# Designing a nanobody against a Micromonosporaceae response regulator

The target was a response regulator transcription factor from Micromonosporaceae.

Target sequence, possibly a single domain: MLTALQHEIVRMLARGASDRHIAHRLGLGLRTVQRHVSTIMQLLRVQSRFEAGVAVTRAGLLEELDAGARRSTDPTPDRPGGSGATT

Starting nanobody, numbered sequentially along the chain: EVQLLESGGGLVQPGGSLRLSCAASGRTSRIIFQAWFRQAPGKERELVSEIGILGNESYADSVKGRFTISRDNSKNTLYLQMNSLKPEDTAVYYCNAGRFRGGGLVEYWGQGTLVTVSS

Predicted starting complex, target first:
């Protein structure tokens, strides 16, 4: 399971951010970012940051992570609102 | 959510060939990797071959040059072409796929198909 932090790192990887840029933007140490990026690359079965960006996009990972976050904060996003037509 | 069904196993002589198929159904559009594993009696399940979303292939050393993984995305089917089969290839072969769901990696497994290599 990706953490909320790793979710943000995935978003920045998909935009082509360097580890230094990610560390700066998220207020993290460079080694911490490198460790997270390595973990993400292993999960995606890729060997380079370029491949990671392509894989994130093709796998729809950002959409899945955004949907997961939406489900935790909005438990009924797809629920039909008061469909009285069924009576 | 993803169902995997293997086929193509059977009894074959040493040196023979088999082609395994794994049909995937359900939510297959976001699979990030697909793989074949095998488990011989009394042994741990081992990775045989894997293909990623970018088409990168990998193989266990014991099968390199003899086995070929491939897929047909139009049929949602993964294949394993097994040539030059040896008795040590005897195992139940499992299809495996991984996808992200709700921020995590979820893996799916088939029921397995038996391959017996015997004289």
């Amino acid at each position: 399971m990706l953490t909320a932090l790793q979710h943000e790192i995935v978003r920045m990887l998909a935009r082509g951010a360097s580890d230094r840029h990610i560390a700066h933007r998220l207020g993290l140490g460079l080694r911490t970012v490198q460790r997270h990026v390595s973990t993400i690359m292993q999960l995606l079965r890729v060997q380079s940051r370029f491949e990671a960006g392509v894989a994130v996009t093709r796998a729809g990972l950002l959409e899945e992570l955004d949907a997961g976050a939406r489900r935790s904060t909005d438990p009924t996003p797809d629920r039909p609102g008061g469909s009285g037509a069924t009576t | 959510e993803v169902q995997l069904l293997e086929s193509g196993g059977g009894l074959v002589q040493p040196g023979g060939s088999l082609r395994l198929s794994c049909a995937a159904s359900g939510r297959t559009s976001r699979i990030i990797f697909q793989a074949w594993f095998r488990q011989a009696p009394g042994k741990e399940r081992e990775l045989v071959s894997e293909i990623g979303i970018l088409g990168n292939e990998s193989y266990a050393d014991s099968v390199k040059g003899r086995f070929t993984i491939s897929r047909d995305n139009s049929k949602n089917t993964l294949y394993l072409q097994m040539n030059s089969l040896k008795p040590e290839d005897t195992a139940v072969y499992y299809c495996n796929a991984g996808r992200f769901r709700g921020g995590g990696l979820v893996e799916y497994w088939g029921q397995g198909t038996l391959v017996t290599v015997s004289s």

Every structure and outcome here reflects a model's prediction, and none was measured in a lab.

## CDR3 and the target's N-terminus

The first design changed the nanobody's glycine 103 to alanine, and predicted affinity rose sharply. This CDR3 position already made a backbone-to-backbone hydrogen bond with the target's Leu2. Alanine kept the bond and added packing against that leucine, while the binder's Leu54 and Phe100 picked up target Ala55 and Leu43, respectively. The methyl group probably filled a small hydrophobic space and may have steadied the loop. This became the current lead.

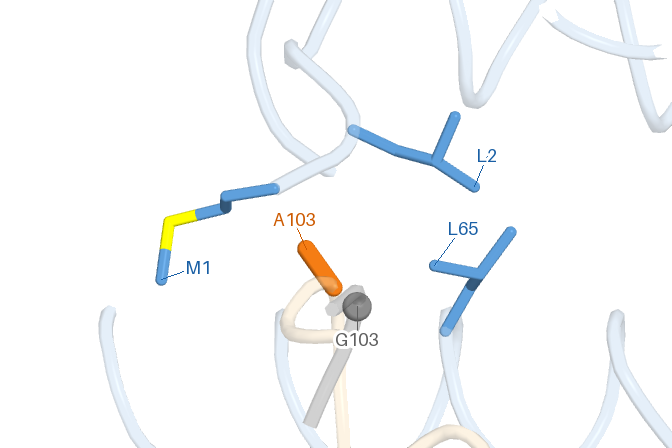
Glycine 103 to alanine near target Met1, Leu2 and Leu65, with the old residue gray, the new one orange and the target blue. Only one of the repeated predictions is pictured each time, with dashes for its possible hydrogen bonds; a bond that most other predictions lack is treated as absent in the text.

Going on from alanine 103 to valine was predicted to destabilize the complex. The hydrogen bond survived, but the side chain now rested on target Met1 and Leu65 instead of Leu2. A branched group may have been too bulky to sit where the methyl did, and alanine stayed.

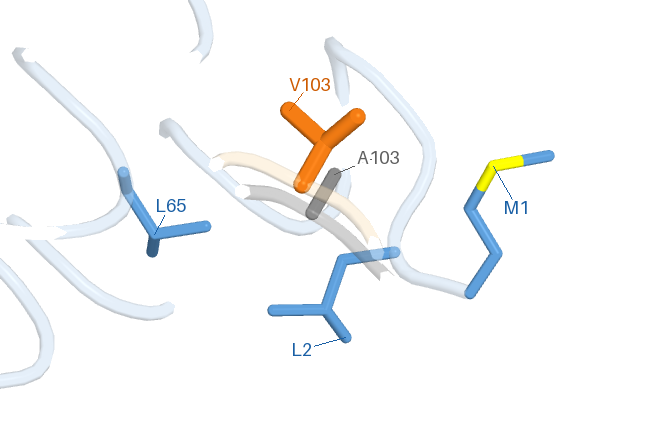
Alanine 103 to valine beside target Met1, Leu2 and Leu65.

## CDR2 and the surface around target Arg45

With glutamate 50 to histidine, computed binding dropped steeply. The CDR2 glutamate had packed against target Arg45 and formed a salt bridge with it. Histidine, lacking the negative charge, hydrogen-bonded to the arginine's backbone instead. The nanobody shifted, and its Ile53 and Leu54 traded contacts with target Ala55, Arg58 and Ala59 for others. The charge pair likely helped fix the binder's orientation.

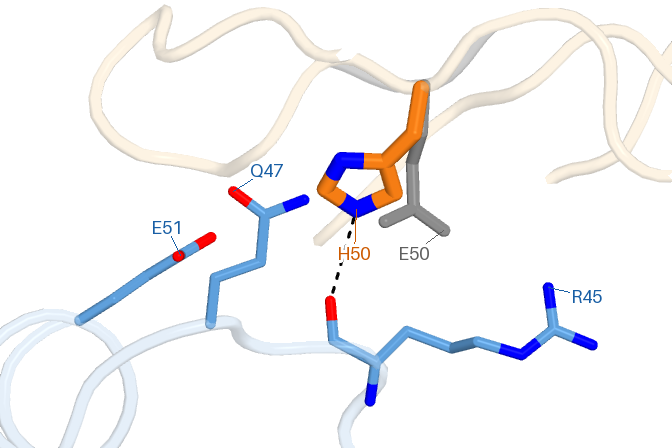
Glutamate 50 to histidine near target Arg45, Gln47 and Glu51, with the lead overlaid on the variant's pose.

Combining glutamate 50 to lysine, leucine 54 to serine and phenylalanine 100 to leucine was expected to hurt badly. The model found no reliable placement for the binder. Lysine plausibly repelled target Arg45, while the other mutations shrank side chains that had covered the target's Glu51 to Arg58 helix and its Leu2, Leu43 and Leu61. Their separate effects were unknown.

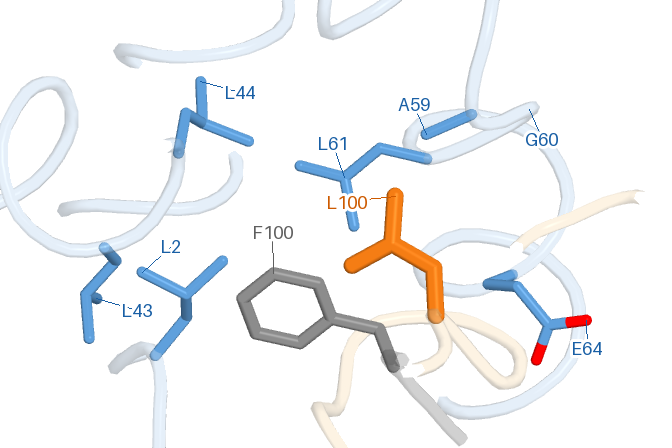
Phenylalanine 100 to leucine, overlaid on the lead's pose near target Leu2, Leu43, Leu44 and Leu61.

Predicted affinity also fell heavily for glycine 52 to leucine. This CDR2 glycine had no consistent target contact. Leucine reached target Arg45, but the binder's Ile32, Leu54 and Phe100 lost hold of target Leu44, Ala55 and Leu43, respectively. The added bulk seemed to pry neighboring hydrophobic contacts apart.

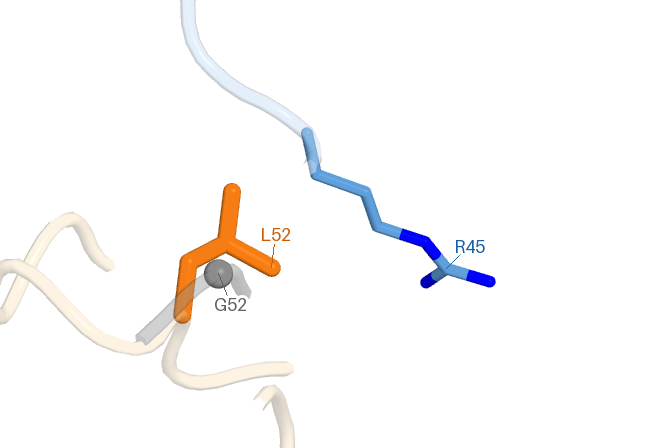
Glycine 52 to leucine next to target Arg45.

## The loops along the target's helices

Pairing leucine 54 to tyrosine with glycine 102 to tyrosine was predicted to destabilize the complex severely. In the lead, Leu54 lay across target Glu51, Val54, Ala55 and Arg58, and the backbone of Gly102 hydrogen-bonded to target Glu64. The variant had no dependable pose, perhaps because one or both rings lacked room.

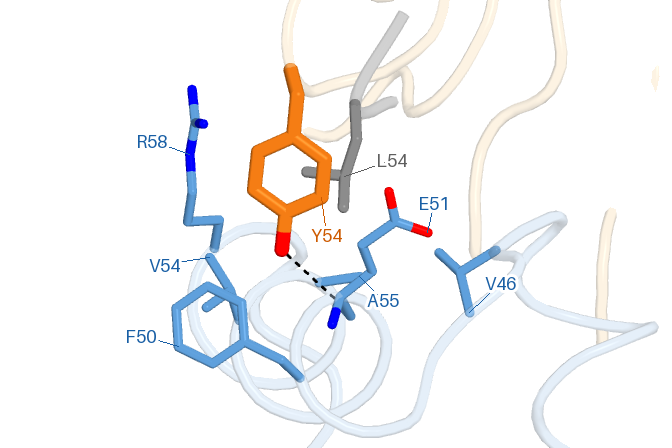
Leucine 54 to tyrosine near target Glu51, Val54, Ala55 and Arg58.

Changing glycine 104 to glutamate left computed binding about level. Both residues only grazed target Met1, so the new charge probably faced solvent. The Leu54 contact with target Ala55 and the Phe100 contact with target Leu43 disappeared without evident cost. The current lead was retained.

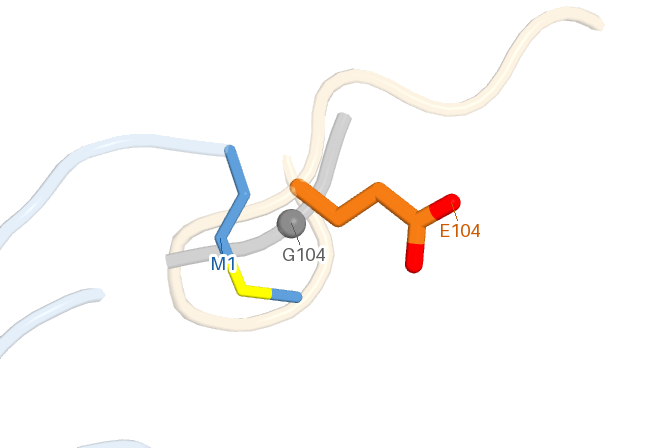
Glycine 104 to glutamate near target Met1.

Phenylalanine 33 to leucine, together with glycine 102 to aspartate, brought a large decrease in predicted affinity. No convincing complex emerged. Phe33 in CDR1 had packed on target Arg45, whose flat, charged tip suits an aromatic partner. Leucine removed that ring, while aspartate placed an acid near target Glu64. Either could have been responsible.

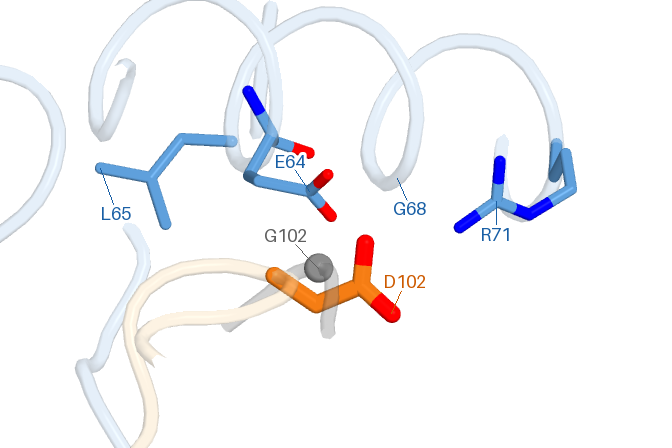
Glycine 102 to aspartate, overlaid on the lead's pose near target Glu64, Leu65, Gly68 and Arg71.

A design with leucine 54 to methionine, glycine 102 to glutamate and alanine 103 to valine was expected to hurt greatly. Its pose was too uncertain to show what became of the contacts with the target's Glu51 to Arg58 helix, Glu64 and Leu2. Valine had already been unfavorable alone, and replacing Gly102 may have further disturbed the CDR3 backbone.

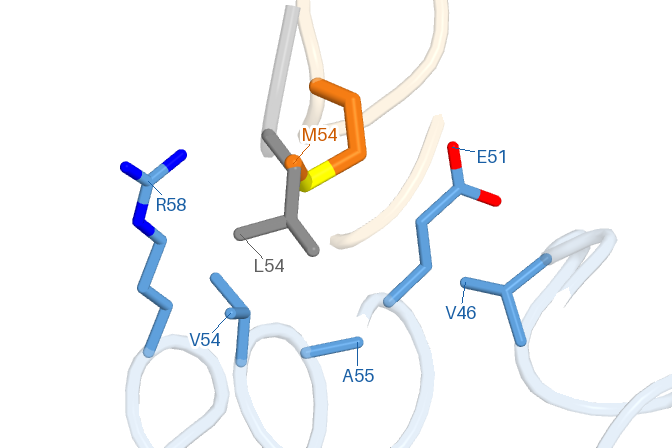
Leucine 54 to methionine near target Val46, Glu51, Val54, Ala55 and Arg58.

## CDR1 and the flanking positions

Computed binding went far down with phenylalanine 33 to aspartate plus arginine 101 to lysine. The model could not settle on an arrangement. Arg101 had merely brushed target Glu64 and lysine preserved its charge, so losing the ring against target Arg45 was the likelier cause, even with an acid in its place.

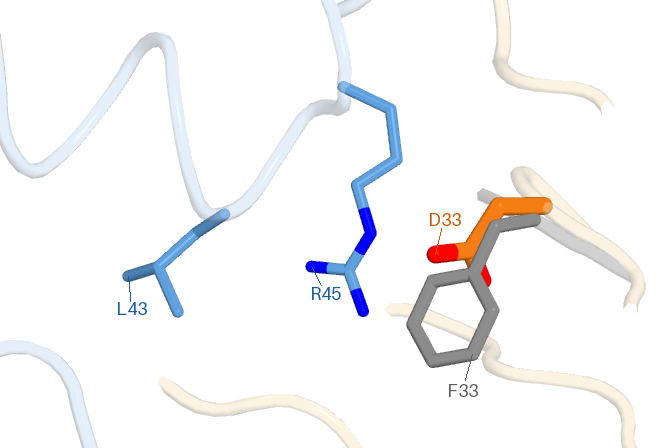
Phenylalanine 33 to aspartate, overlaid on the lead's pose near target Leu43 and Arg45.

Three mutations together, arginine 30 to serine, serine 58 to lysine and glycine 104 to serine, were predicted to stabilize the complex. Binder Arg30 had packed on target Ala59 and formed a salt bridge with target Glu64, whereas serine hardly reached Ala59. Binder position 58 stayed clear of the target, position 104 still skimmed target Met1, and Phe100 lost target Leu43. These contacts did not explain the gain, but the salt bridge was evidently dispensable. All three mutations entered the current lead.

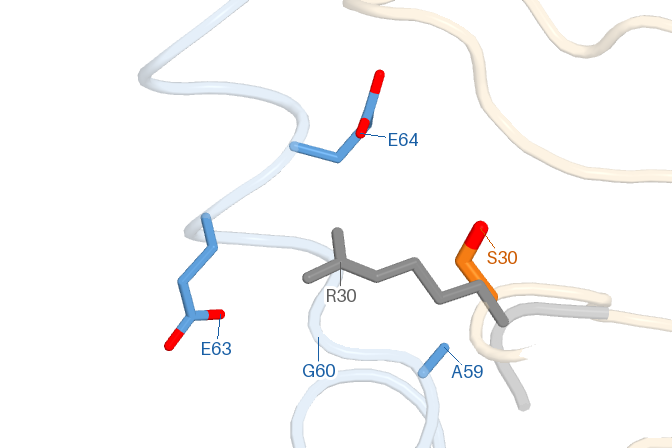
Arginine 30 to serine near target Ala59, Gly60, Glu63 and Glu64.

Predicted affinity decreased steeply when isoleucine 32 to tyrosine joined phenylalanine 100 to methionine and glycine 102 to asparagine. Tyr32 kept isoleucine's packing on target Leu44, adding a hydrogen bond to its backbone and a contact with target Ala55. Met100 left target Leu2 and Leu61 for Leu44, Ala55, Val56 and Ala59, and the backbone at binder position 102 switched from target Glu64 to His7. The whole nanobody moved, losing some CDR2 packing, and the new contacts apparently could not compensate.

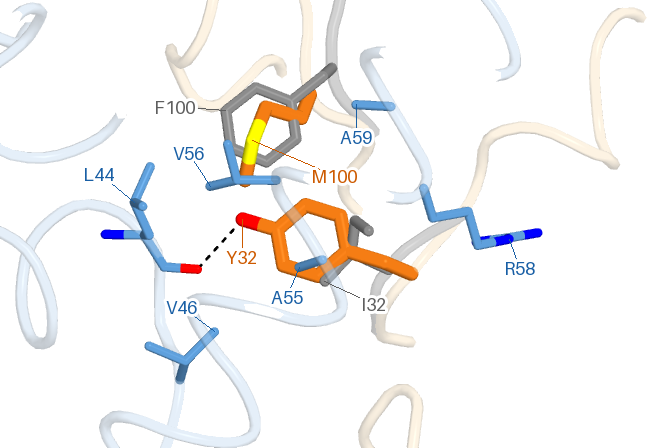
Phenylalanine 100 to methionine and isoleucine 32 to tyrosine near target Leu44, Ala55, Val56 and Ala59, with the lead overlaid on the variant's pose.

Serine 104 to leucine made no real difference to predicted affinity. Leucine packed on target Met1, which serine had only grazed, but a probably mobile chain end may offer little to grip. Serine was kept.

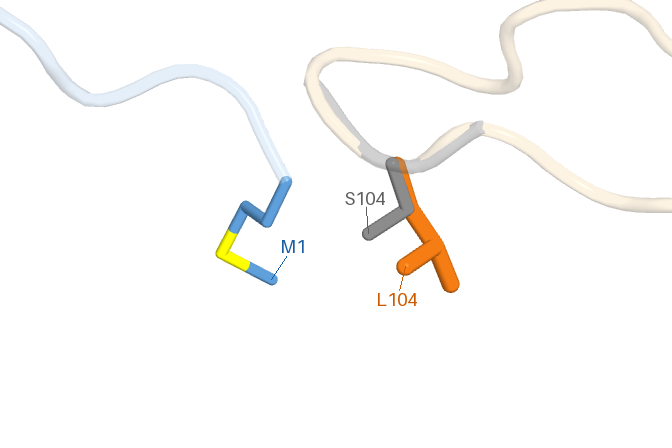
Serine 104 to leucine beside target Met1.

Computed binding went up for glutamine 34 to methionine with glutamate 57 to isoleucine. Neither position, in CDR1 and CDR2 respectively, touched the target steadily before or after, though the binder's Asn56 gained packing on target Gln47. Any benefit was presumably indirect, perhaps through loop positioning, and could not be assigned to either mutation. Both were carried into the current lead.

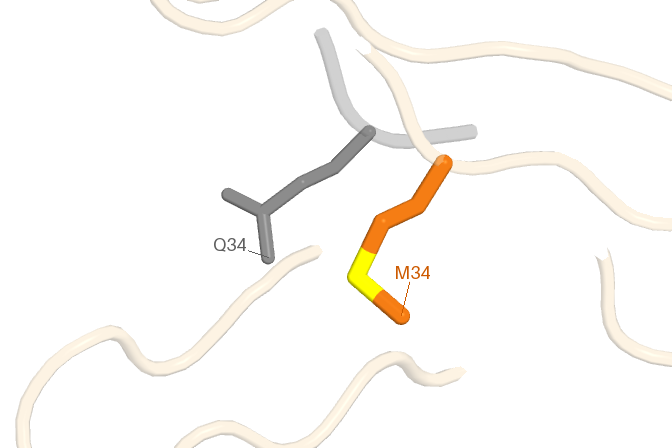
Glutamine 34 to methionine, with no target residue close enough to draw.

## The hydrophobic contacts of the loops

Phenylalanine 33 to tyrosine alongside phenylalanine 100 to glycine was predicted to destabilize the complex substantially, and no trustworthy pose remained. Tyrosine retained a ring that could face target Arg45, but glycine removed the entire side chain that had rested on target Leu2 and Leu61. That loss seemed the more probable cause, although neither mutation was tested alone.

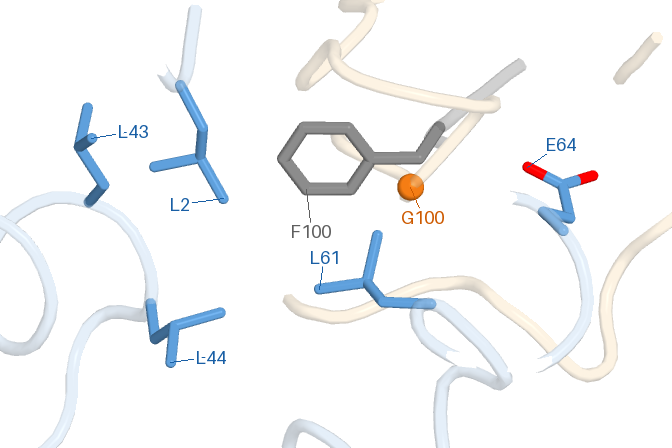
Phenylalanine 100 to glycine near target Leu2, Leu43, Leu44, Leu61 and Glu64.

The combination of isoleucine 53 to tryptophan and serine 104 to valine was expected to hurt considerably. Ile53 had fitted against target Ala55, Arg58 and Ala59. Tryptophan touched only Arg58, and binder Leu54 lost both Ala55 and Arg58, while Val104 packed on target Met1. Given the earlier tolerance at position 104, the large ring probably pushed CDR2 off the helix.

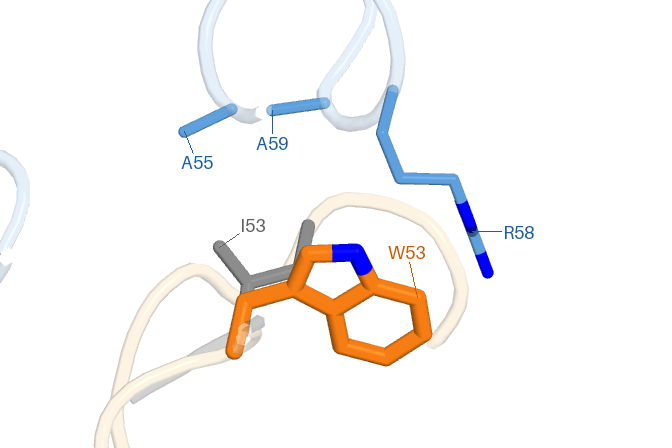
Isoleucine 53 to tryptophan against target Ala55, Arg58 and Ala59.

Predicted affinity declined with leucine 54 to methionine, arginine 99 to glycine and serine 104 to tyrosine. Methionine preserved all of leucine's contacts, including target Val46, and tyrosine packed on target Met1. Glycine gave up the CDR3 salt bridge to target Glu64. The binder's Arg27 formed one instead, but may have been a poorer substitute.

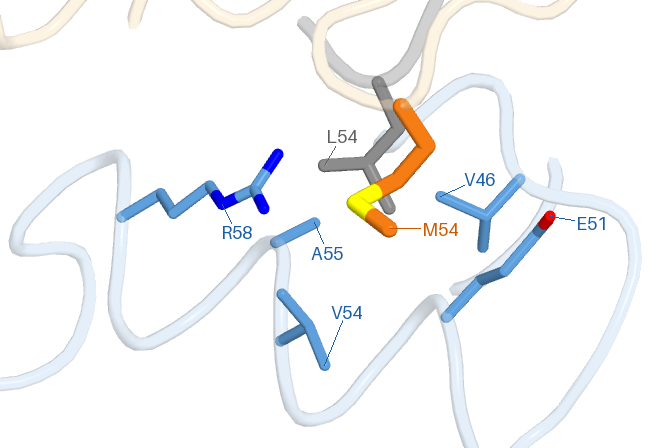
Leucine 54 to methionine near target Val46, Glu51, Val54, Ala55 and Arg58.

With isoleucine 53 to tryptophan and arginine 101 to leucine, computed binding fell sharply. The model gave no credible placement. Since Arg101 had scarcely touched target Glu64, crowding by tryptophan at the target's Ala55, Arg58 and Ala59 was again the main suspect.

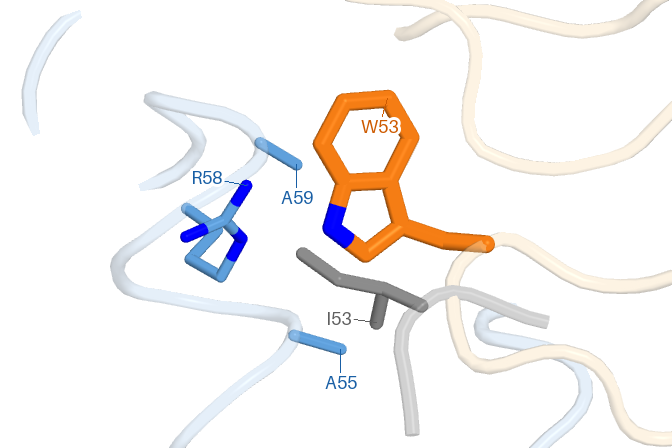
Isoleucine 53 to tryptophan near target Ala55, Arg58 and Ala59.

## What this target wants

The best design carried Ser30, Met34, Ile57, Lys58, Ala103 and Ser104. Its interface was modelled with confidence, and its predicted affinity was far above that of the starting nanobody.

Final sequence: EVQLLESGGGLVQPGGSLRLSCAASGRTSSIIFMAWFRQAPGKERELVSEIGILGNIKYADSVKGRFTISRDNSKNTLYLQMNSLKPEDTAVYYCNAGRFRGASLVEYWGQGTLVTVSS

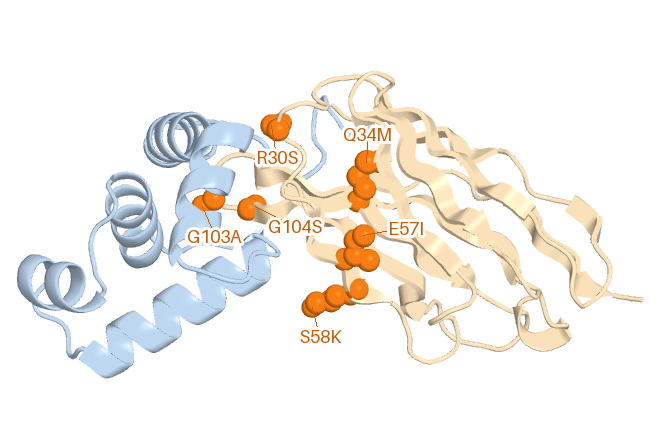
The final complex, with the target pale blue, the binder pale orange and the mutated side chains as orange spheres.

The predictions favored meeting target Arg45 with an acid at binder position 50, an aromatic ring at 33 and a hydrogen bond from Asn56 to its backbone. They favored medium-sized aliphatic side chains at 32, against target Leu44, and at 53 and 54, along the target's Glu51 to Ala59 helix.

In CDR3, the preferred arrangement had Phe100 on target Leu2 and Leu61, Arg99 and the Gly102 backbone holding target Glu64, and a small alanine at 103 against target Leu2. Position 104 accepted varied side chains.

The predictions argued against losing the charge at 50 or adding bulk at 52 or 103. Tryptophan at 53 and replacements of Phe33, Phe100 or Gly102 also fared poorly, though always alongside other mutations. Extra contacts were not expected to help when they displaced the existing fit.